Researcher: The target is a CBS domain protein from Nocardioides, and the binder is an 85-residue minibinder.

Target sequence: MSPSEVLASELMSWPVVTVDHSCTLQEAIEVLGAEEVGALVVTRHGRPAGVLSERDVVAHLARAADPTHVTAGEAMTDEVVTAPETITLRDAARLLATADVRHLPLTRGDEIVGMLSCRDVVDVLADVRRTGSA

Starting binder, the first reference: DELDEEDEEFLKILEKQEEFYEDGNEFFKSLKNGSPDFEKFYDIFKKKAEKKEKDGDLDDEEAKYWFYFLAAIAFLLYLYFKKKN

Backbone model:
């Protein structure tokens, strides 16, 4: 129950689920479902280039983008809010809430080593509330 | 053992966000199974969008999200039936 002492990396999903930037949106949607994740790291030349989220998918489909022709690189968010893997759970929760993002890639230098989601944080903190107050 | 007031405030924000997106997440999960219930999810998202519209907040980010989802489902249905034909 000490959000200031628990690291976000203790809750993150790893390894990150990735797709190449040339991957079609349709293929990326299938990966999101198959891996049961809400966001993918999109790579270009083997390096992280952005994040493709369900929010991004919905926005493009709402514009009648053809998911067999639009690529992950075209649909992704490329100015991604990230945090170092050493970020505490408390600071990660604050960042997710204040930046209004649902997924937070965690980094070690230039490398993305995991993905933290709002659900990960909520599940842990809600469990602490339930057991600590019951 | 206790969340302080600031932690609880951020938790409430995140919980609200998770509740808001839950039905969308379930829809995407159903795509994995190959048998998404488009009618069920269309009805769910339509009800959410109509509630926000009647509250007089058409520019609300939440209302826009549900309208975008309705449009996306309509387009996915078009593609789905095109594939079957």
């Amino acid at each position: 129950m000490s959000p200031s002492e628990v690291l976000a990396s203790e809750l993150m999903s790893w390894p990150v689920v990735t797709v190449d930037h040339s991957c079609t949106l349709q293929e990326a949607i299938e990966v999101l479902g198959a891996e049961e994740v809400g966001a993918l790291v999109v790579t270009r030349h083997g390096r992280p280039a952005g994040v493709l989220s369900e929010r991004d998918v919905v926005a493009h489909l709402a514009r009648a983008a053809d998911p067999t022709h639009v690529t992950a690189g075209e649909a992704m968010t490329d100015e991604v809010v990230t945090a170092p893997e050493t970020i505490t759970l408390r600071d990660a929760a604050r960042l997710l809430a204040t930046a209004d993002v649902r997924h937070l890639p965690l980094t070690r230098g230039d490398e993305i080593v995991g993905m933290l989601s709002c659900r990960d944080v909520v599940d842990v903190l809600a469990d602490v509330r339930r057991t600590g107050s019951a | 053992d206790e969340l302080d007031e600031e932690d609880e405030e951020f938790l409430k924000i995140l919980e609200k966000q998770e509740e808001f997106y839950e039905d969308g997440n379930e829809f995407f999960k159903s795509l994995k199974n190959g048998s998404p219930d488009f009618e069920k999810f269309y009805d769910i998202f339509k009800k959410k969008a109509e509630k926000k519209e009647k509250d007089g907040d058409l520019d609300d980010e939440e209302a826009k999200y549900w309208f975008y989802f309705l449009a996306a489902i309509a387009f996915l249905l078009y593609l789905y039936f095109k594939k079957k034909n």

Every structure here is computed, and so is every effect on binding, judged from how a structure prediction model rates the interface; none of it is measured. The first candidate carries E18D, in the binder's helix 1. How does it compare with the reference?

Modeller: Predicted binding is essentially unchanged, so the reference stays as it is. In the reference, E18 forms salt bridges with the target's R102 and R119, rests against C118, R119 and V122, and H-bonds to the backbone of R119. D18 keeps only R119, through packing and a salt bridge. Nearby, the binder's D4 trades the target's R90 for R94, D7 adds R94, and E6 loses it. The shorter acid reaches less but keeps its negative charge, which may be why little is lost overall.

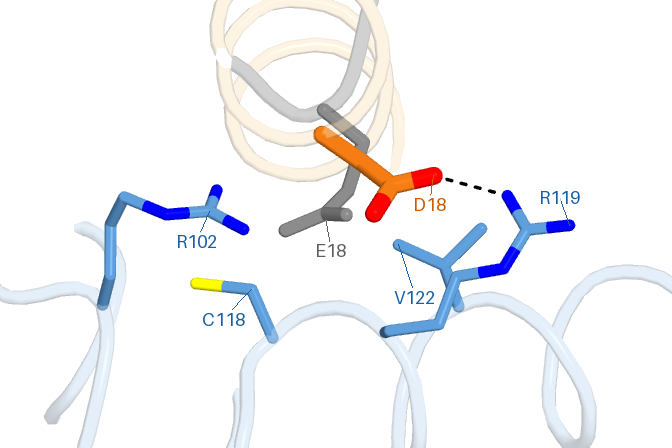
Close-up of E18D, with the old side chain in gray, the new one in orange and the target's R102, C118, R119 and V122 in blue. In every panel, a dashed line is a polar contact in that particular model; the text goes by what most predictions agree on, which may be fewer bonds.

Researcher: What happens when E18D is combined with two other helix 1 substitutions, as F10I/E18D/K32E?

Modeller: This candidate underperforms the reference in silico, and none of it is carried forward. In the reference, F10 lies against the target's R94 and K32 against G33, while E18 makes the contacts already described. For the candidate, the model finds no placement it can trust, so there are no new contacts to read. E18D alone made no real difference, which points to F10I, K32E or the combination. F10I gives up an aromatic ring and K32E reverses a charge, but the two can't be told apart here.

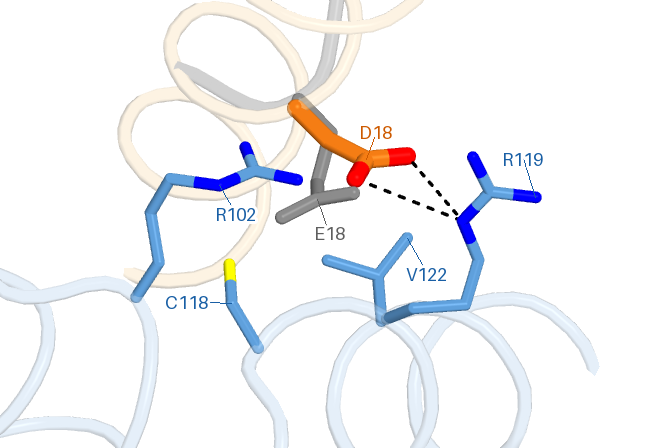
Close-up of E18D in the F10I/E18D/K32E candidate, with the target's R102, C118, R119 and V122.

Researcher: Now Q17S/F75K, one substitution in helix 1 and one in helix 3. What is the effect?

Modeller: Predicted binding is sharply reduced, and the reference holds. Q17 H-bonds to the target's D100, and F75 sits against L61, A64, A65, D66 and P67. Neither replacement has a dependable modelled position. Lysine puts a charge where an aromatic ring met a largely nonpolar patch, and serine is shorter than glutamine, so either could plausibly do harm. The pair doesn't show which matters more.

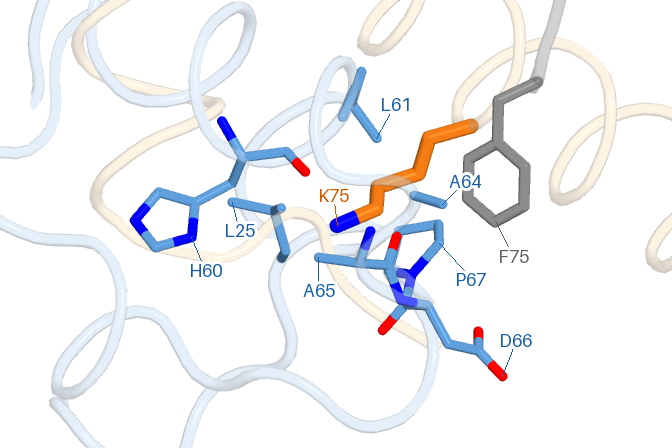
Close-up of F75K, laid onto the earlier design's pose, with the target's L25, H60, L61, A64, A65, D66 and P67.

Researcher: Y68 is also in helix 3. What does Y68D do on its own?

Modeller: It is predicted to improve binding, so Y68D joins the reference. The contacts hardly explain the gain: Y68 rests against the target's A62, and so does D68. The only other change is that the binder's F10 now also meets the target's A97. The new side chain is smaller and charged, but why that helps is not visible in the contacts.

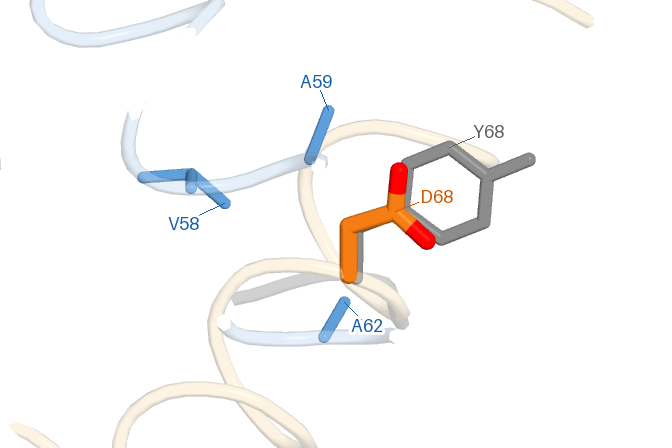
Close-up of Y68D, with the target's V58, A59 and A62.

Researcher: With Y68D in place, how does E18D/E22K fare, both in helix 1?

Modeller: A predicted gain, and both substitutions enter the reference. E18 had been bridging to the target's R102 and resting on C118 and R119; D18 pairs with R119 instead and packs against it. E22 had no lasting contact, and K22 only grazes R119, a residue of like charge, so that contact is an unlikely source of the gain. Elsewhere, L14 reaches the target's C118, N25 gains an H-bond to E54, and K29 comes close to R119, again like charge to like. The added L14 and N25 contacts may contribute, but the two substitutions aren't separated.

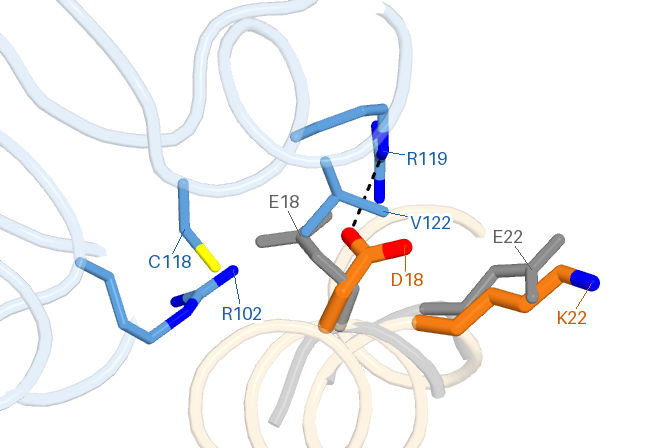
Close-up of E18D/E22K, with the target's R102, C118, R119 and V122.

Researcher: Y21 sits in the middle of helix 1. What does Y21G do?

Modeller: It is expected to hurt binding badly, and the reference keeps Y21. That tyrosine H-bonds to the target's R55 and lies against R102. Glycine has no side chain to do either job, which probably accounts for much of the loss. The model no longer settles on a reliable arrangement of the two proteins.

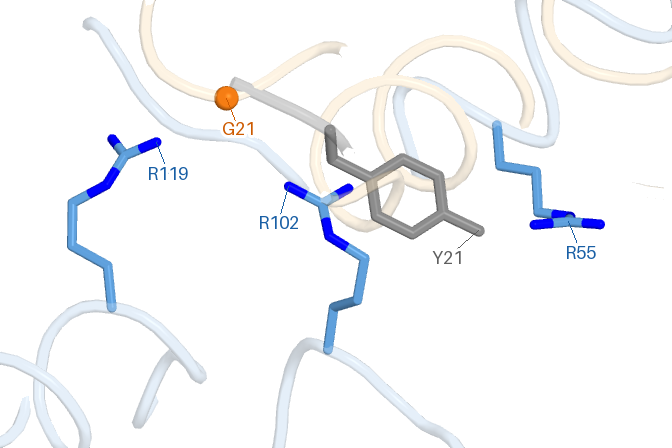
Close-up of Y21G, laid onto the earlier design's pose, with the target's R55, R102 and R119.

Researcher: Position 68 now holds an aspartate. Does D68E change anything?

Modeller: Predicted binding is about the same, so D68 remains. Both acids rest against the target's A62, and the binder's L11 loses its contact with V122. The two side chains share a charge and differ little in size, which fits the flat result.

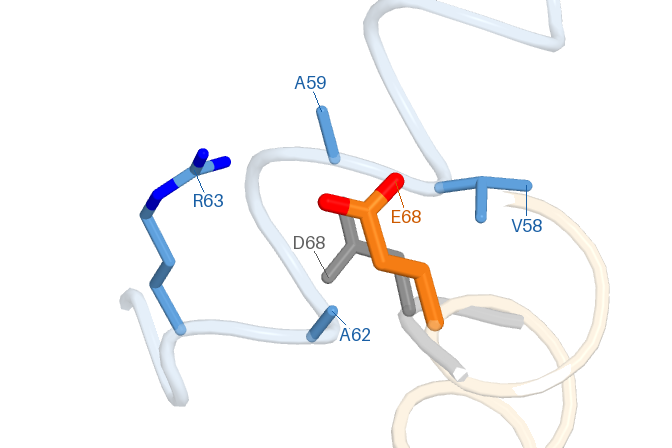
Close-up of D68E, with the target's V58, A59, A62 and R63.

Researcher: The candidate D1S/F75Y/Y80L changes the N-terminal loop and two positions in helix 3. What is its effect?

Modeller: It outperforms the reference in silico, and all three substitutions are carried forward. D1 merely brushed the target's M1 and S2, whereas S1 H-bonds to the backbone of M1. Y75 keeps F75's packing on L61, A64 and A65 and adds H-bonds to the backbone of A64 and A65. Position 80 has no lasting target contact before or after, and K29 is no longer close to the target's R119. Tyrosine keeps the aromatic ring and adds a polar hydroxyl, a likely advantage, though the gain belongs to the trio as tested.

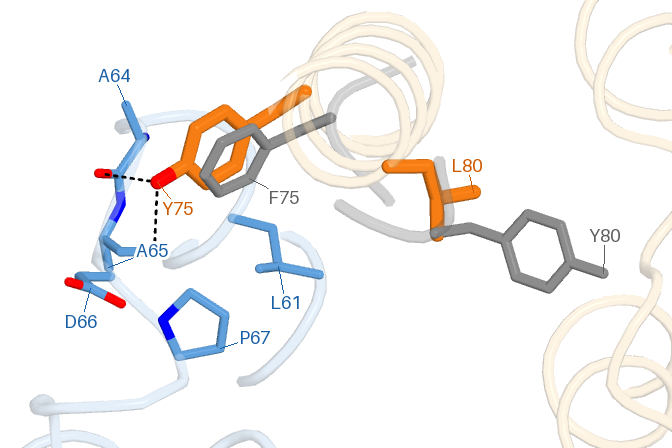
Close-up of F75Y/Y80L, with the target's L61, A64, A65, D66 and P67.

Researcher: Y21G comes up again, this time with N25M one helical turn along. What does that pair do?

Modeller: Predicted binding drops steeply, and the reference is kept. Y21 gives up its H-bond to the target's R55 and its packing on R102, and N25 its H-bond to E54. No trustworthy pose replaces them. Y21G alone was already this harmful, so the result says little about N25M, although methionine's nonpolar side chain is a poor substitute for asparagine's H-bond.

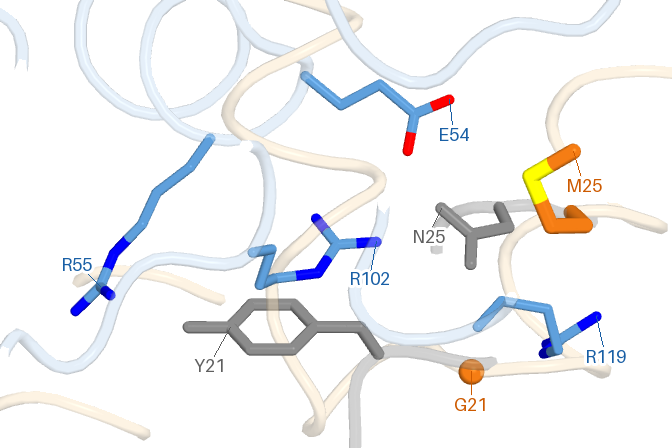
Close-up of Y21G/N25M, laid onto the earlier design's pose, with the target's E54, R55, R102 and R119.

Researcher: Q17 was changed earlier alongside F75. What does Q17L do alone?

Modeller: A large predicted loss, so Q17 stays. Its side chain H-bonds to the target's D100. Leucine is similar in size but nonpolar, so it can't replace that bond, and the model offers no dependable pose. Here the effect belongs to position 17 alone.

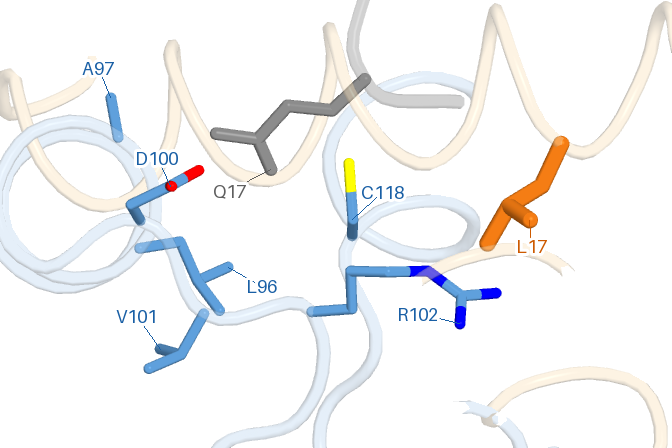
Close-up of Q17L, laid onto the earlier design's pose, with the target's L96, A97, D100, V101, R102 and C118.

Researcher: What about E6R/E61R/A72V, with one substitution in helix 1 and two in helix 3?

Modeller: It is predicted to impair binding severely, and the reference is unchanged. E6 bridges to the target's R94 and E61 to R55; as arginines, both lose their target contacts. V72 keeps A72's packing on V58 and L61 and adds A62. The binder's L3 also gains P3, but N25 loses its H-bond to E54, K32 its packing on A34, and Y75 its H-bond to the backbone of A64. Placing arginine opposite arginine probably causes repulsion, though the three changes aren't tested separately.

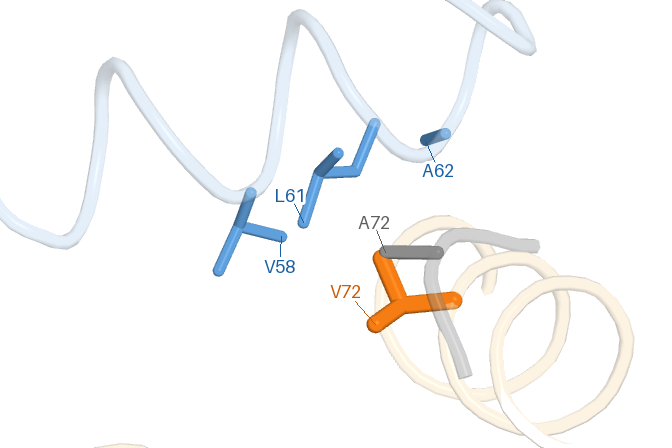
Close-up of A72V in the E6R/E61R/A72V candidate, with the target's V58, L61 and A62.

Researcher: L31 lies towards the end of helix 1. How does L31Y compare?

Modeller: Predicted binding is improved, and L31Y becomes part of the reference. L31 only skims the target's I29, while Y31 packs firmly against it. Y75 loses its H-bond to the backbone of A65, yet the balance is still favorable. The larger aromatic side chain probably covers I29 better, and as a single substitution it can take the credit.

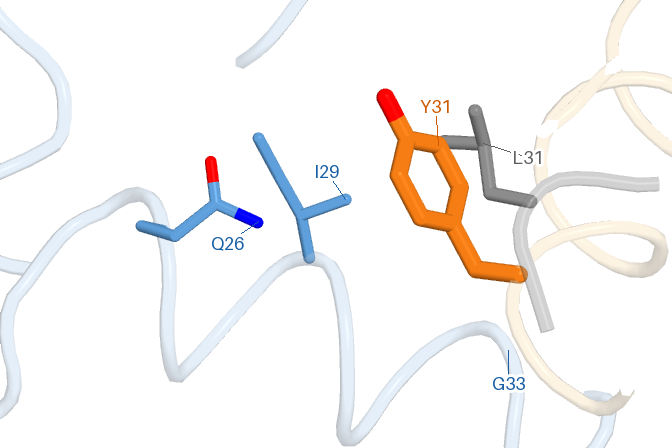
Close-up of L31Y, with the target's Q26, I29 and G33.

Researcher: And G24A, also in helix 1?

Modeller: No meaningful change is predicted, so G24 is retained. Glycine and alanine each make only marginal contact with the target's E54. The substitution adds a single methyl group, too little to alter the interface noticeably.

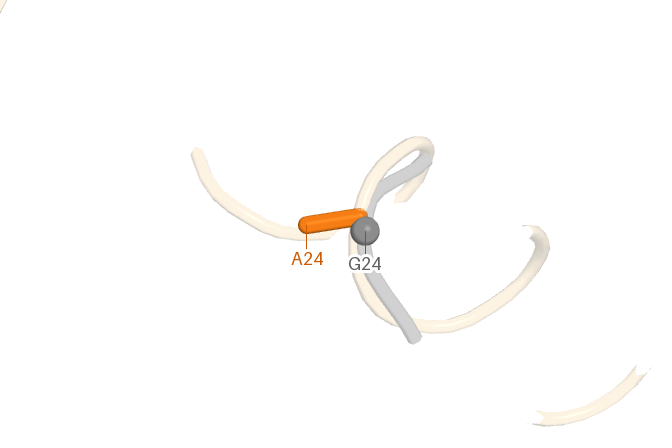
Close-up of G24A, with no target residue near enough to be drawn.

Researcher: F10V/I13K/Y21G changes three helix 1 positions at once. What is the result?

Modeller: Predicted binding falls far below that of the reference, which stands. F10 rests against the target's R94, A97 and T98, I13 against A97, and Y21 holds R55 and R102. All three lose a reliable modelled position. Y21G is enough by itself to explain a loss of this size. I13K also sets a charge against an alanine, but its share, like that of F10V, can't be measured here.

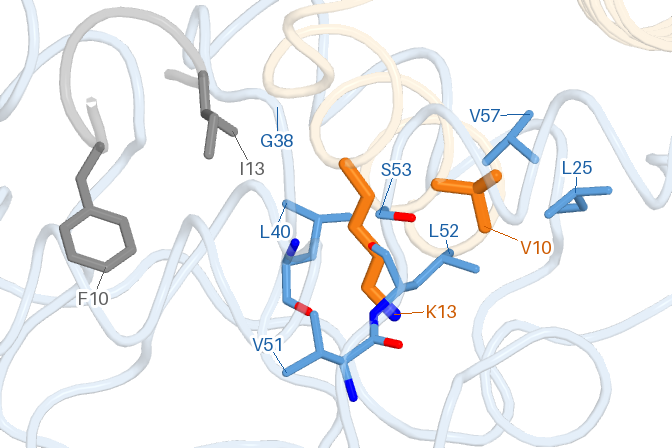
Close-up of F10V/I13K, laid onto the earlier design's pose, with the target's L25, G38, L40, V51, L52, S53 and V57.

Researcher: Does Y21G behave differently when paired with E26I?

Modeller: No, the candidate is again expected to hurt binding heavily, and the reference keeps both residues. G21 loses R55 and R102 and only grazes the target's E54. Position 26 has no lasting contact as either residue. N25 loses its H-bond to E54, and K32 loses its packing and salt bridge with E36. Q17 does gain C118, and Y75 recovers its H-bond to the backbone of A65, but E61 now sits near D100, another acid. The missing tyrosine remains the likeliest cause.

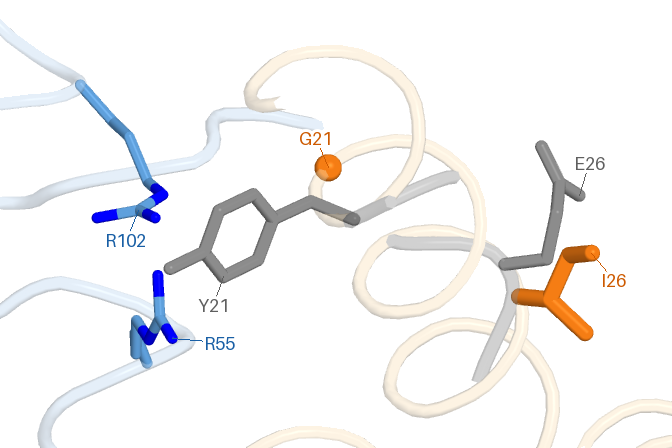
Close-up of Y21G/E26I, with the target's R55 and R102.

Researcher: What does L11F/Q17L/N25M do, all in helix 1?

Modeller: It underperforms the reference by a wide margin in silico, so nothing is adopted. L11 packs on the target's V122, L125 and R129, Q17 H-bonds to D100, and N25 H-bonds to E54. The candidate has no credible pose to compare. Q17L alone already gave a large predicted loss, so L11F and N25M remain unjudged.

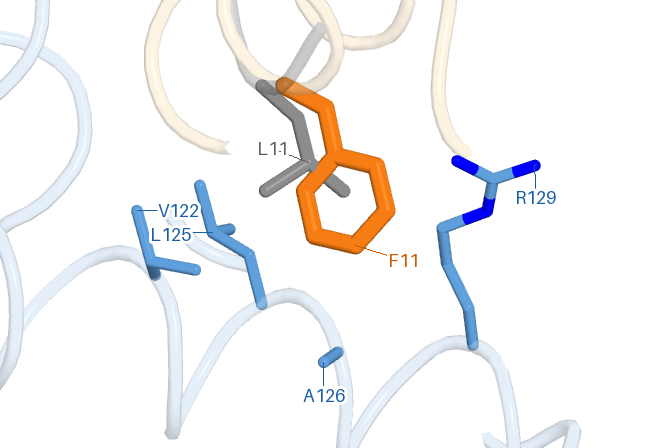
Close-up of L11F, with the target's V122, L125, A126 and R129.

Researcher: Which design is best overall, and how far is it from the start?

Modeller: The best is the L31Y candidate, which also carries D1S, E18D, E22K, Y68D, F75Y and Y80L. Its predicted binding is far better than that of the starting design.

Final binder: SELDEEDEEFLKILEKQDEFYKDGNEFFKSYKNGSPDFEKFYDIFKKKAEKKEKDGDLDDEEAKYWFDFLAAIAYLLYLLFKKKN

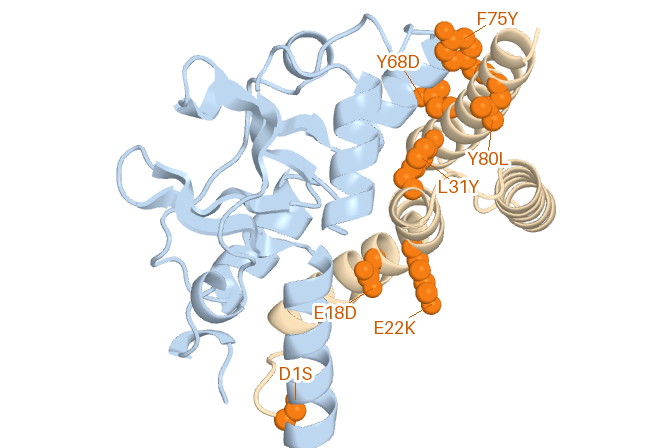
The whole final complex, with the target in pale blue, the binder in pale orange and the side chains that differ from the start as orange spheres.

Researcher: What does this target want from a binder?

Modeller: The predictions favor a helix 1 that is acidic where it meets the target's arginines. D4, E6, D7, E8, E15 and D18 pair with R90, R94, R119 and R129, and E61 in helix 3 pairs with R55. Arginine at 6 and 61 is best avoided, with the caveat that those two were changed together with A72V. At 18, glutamate and aspartate are predicted to be about equal when swapped alone.

Two polar contacts look hardest to give up. Position 21 needs a side chain that can both H-bond to R55 and pack on R102, as tyrosine does; every candidate with glycine there does far worse. Position 17 needs a polar side chain that reaches D100, and leucine fails there even alone. N25's H-bond to E54 looks useful, but its loss was never tested by itself.

Between these, L11, I13, L14 and F28 give the target's nonpolar helix surfaces something to pack on. Position 31 favors a large aromatic over I29. Position 75 appears to suit an aromatic ring, perhaps best with a hydroxyl, and lysine there is a doubtful choice, though both were tested only in combination. At 68, beside A62, either acid serves, and aspartate is predicted to beat tyrosine for reasons the contacts don't show.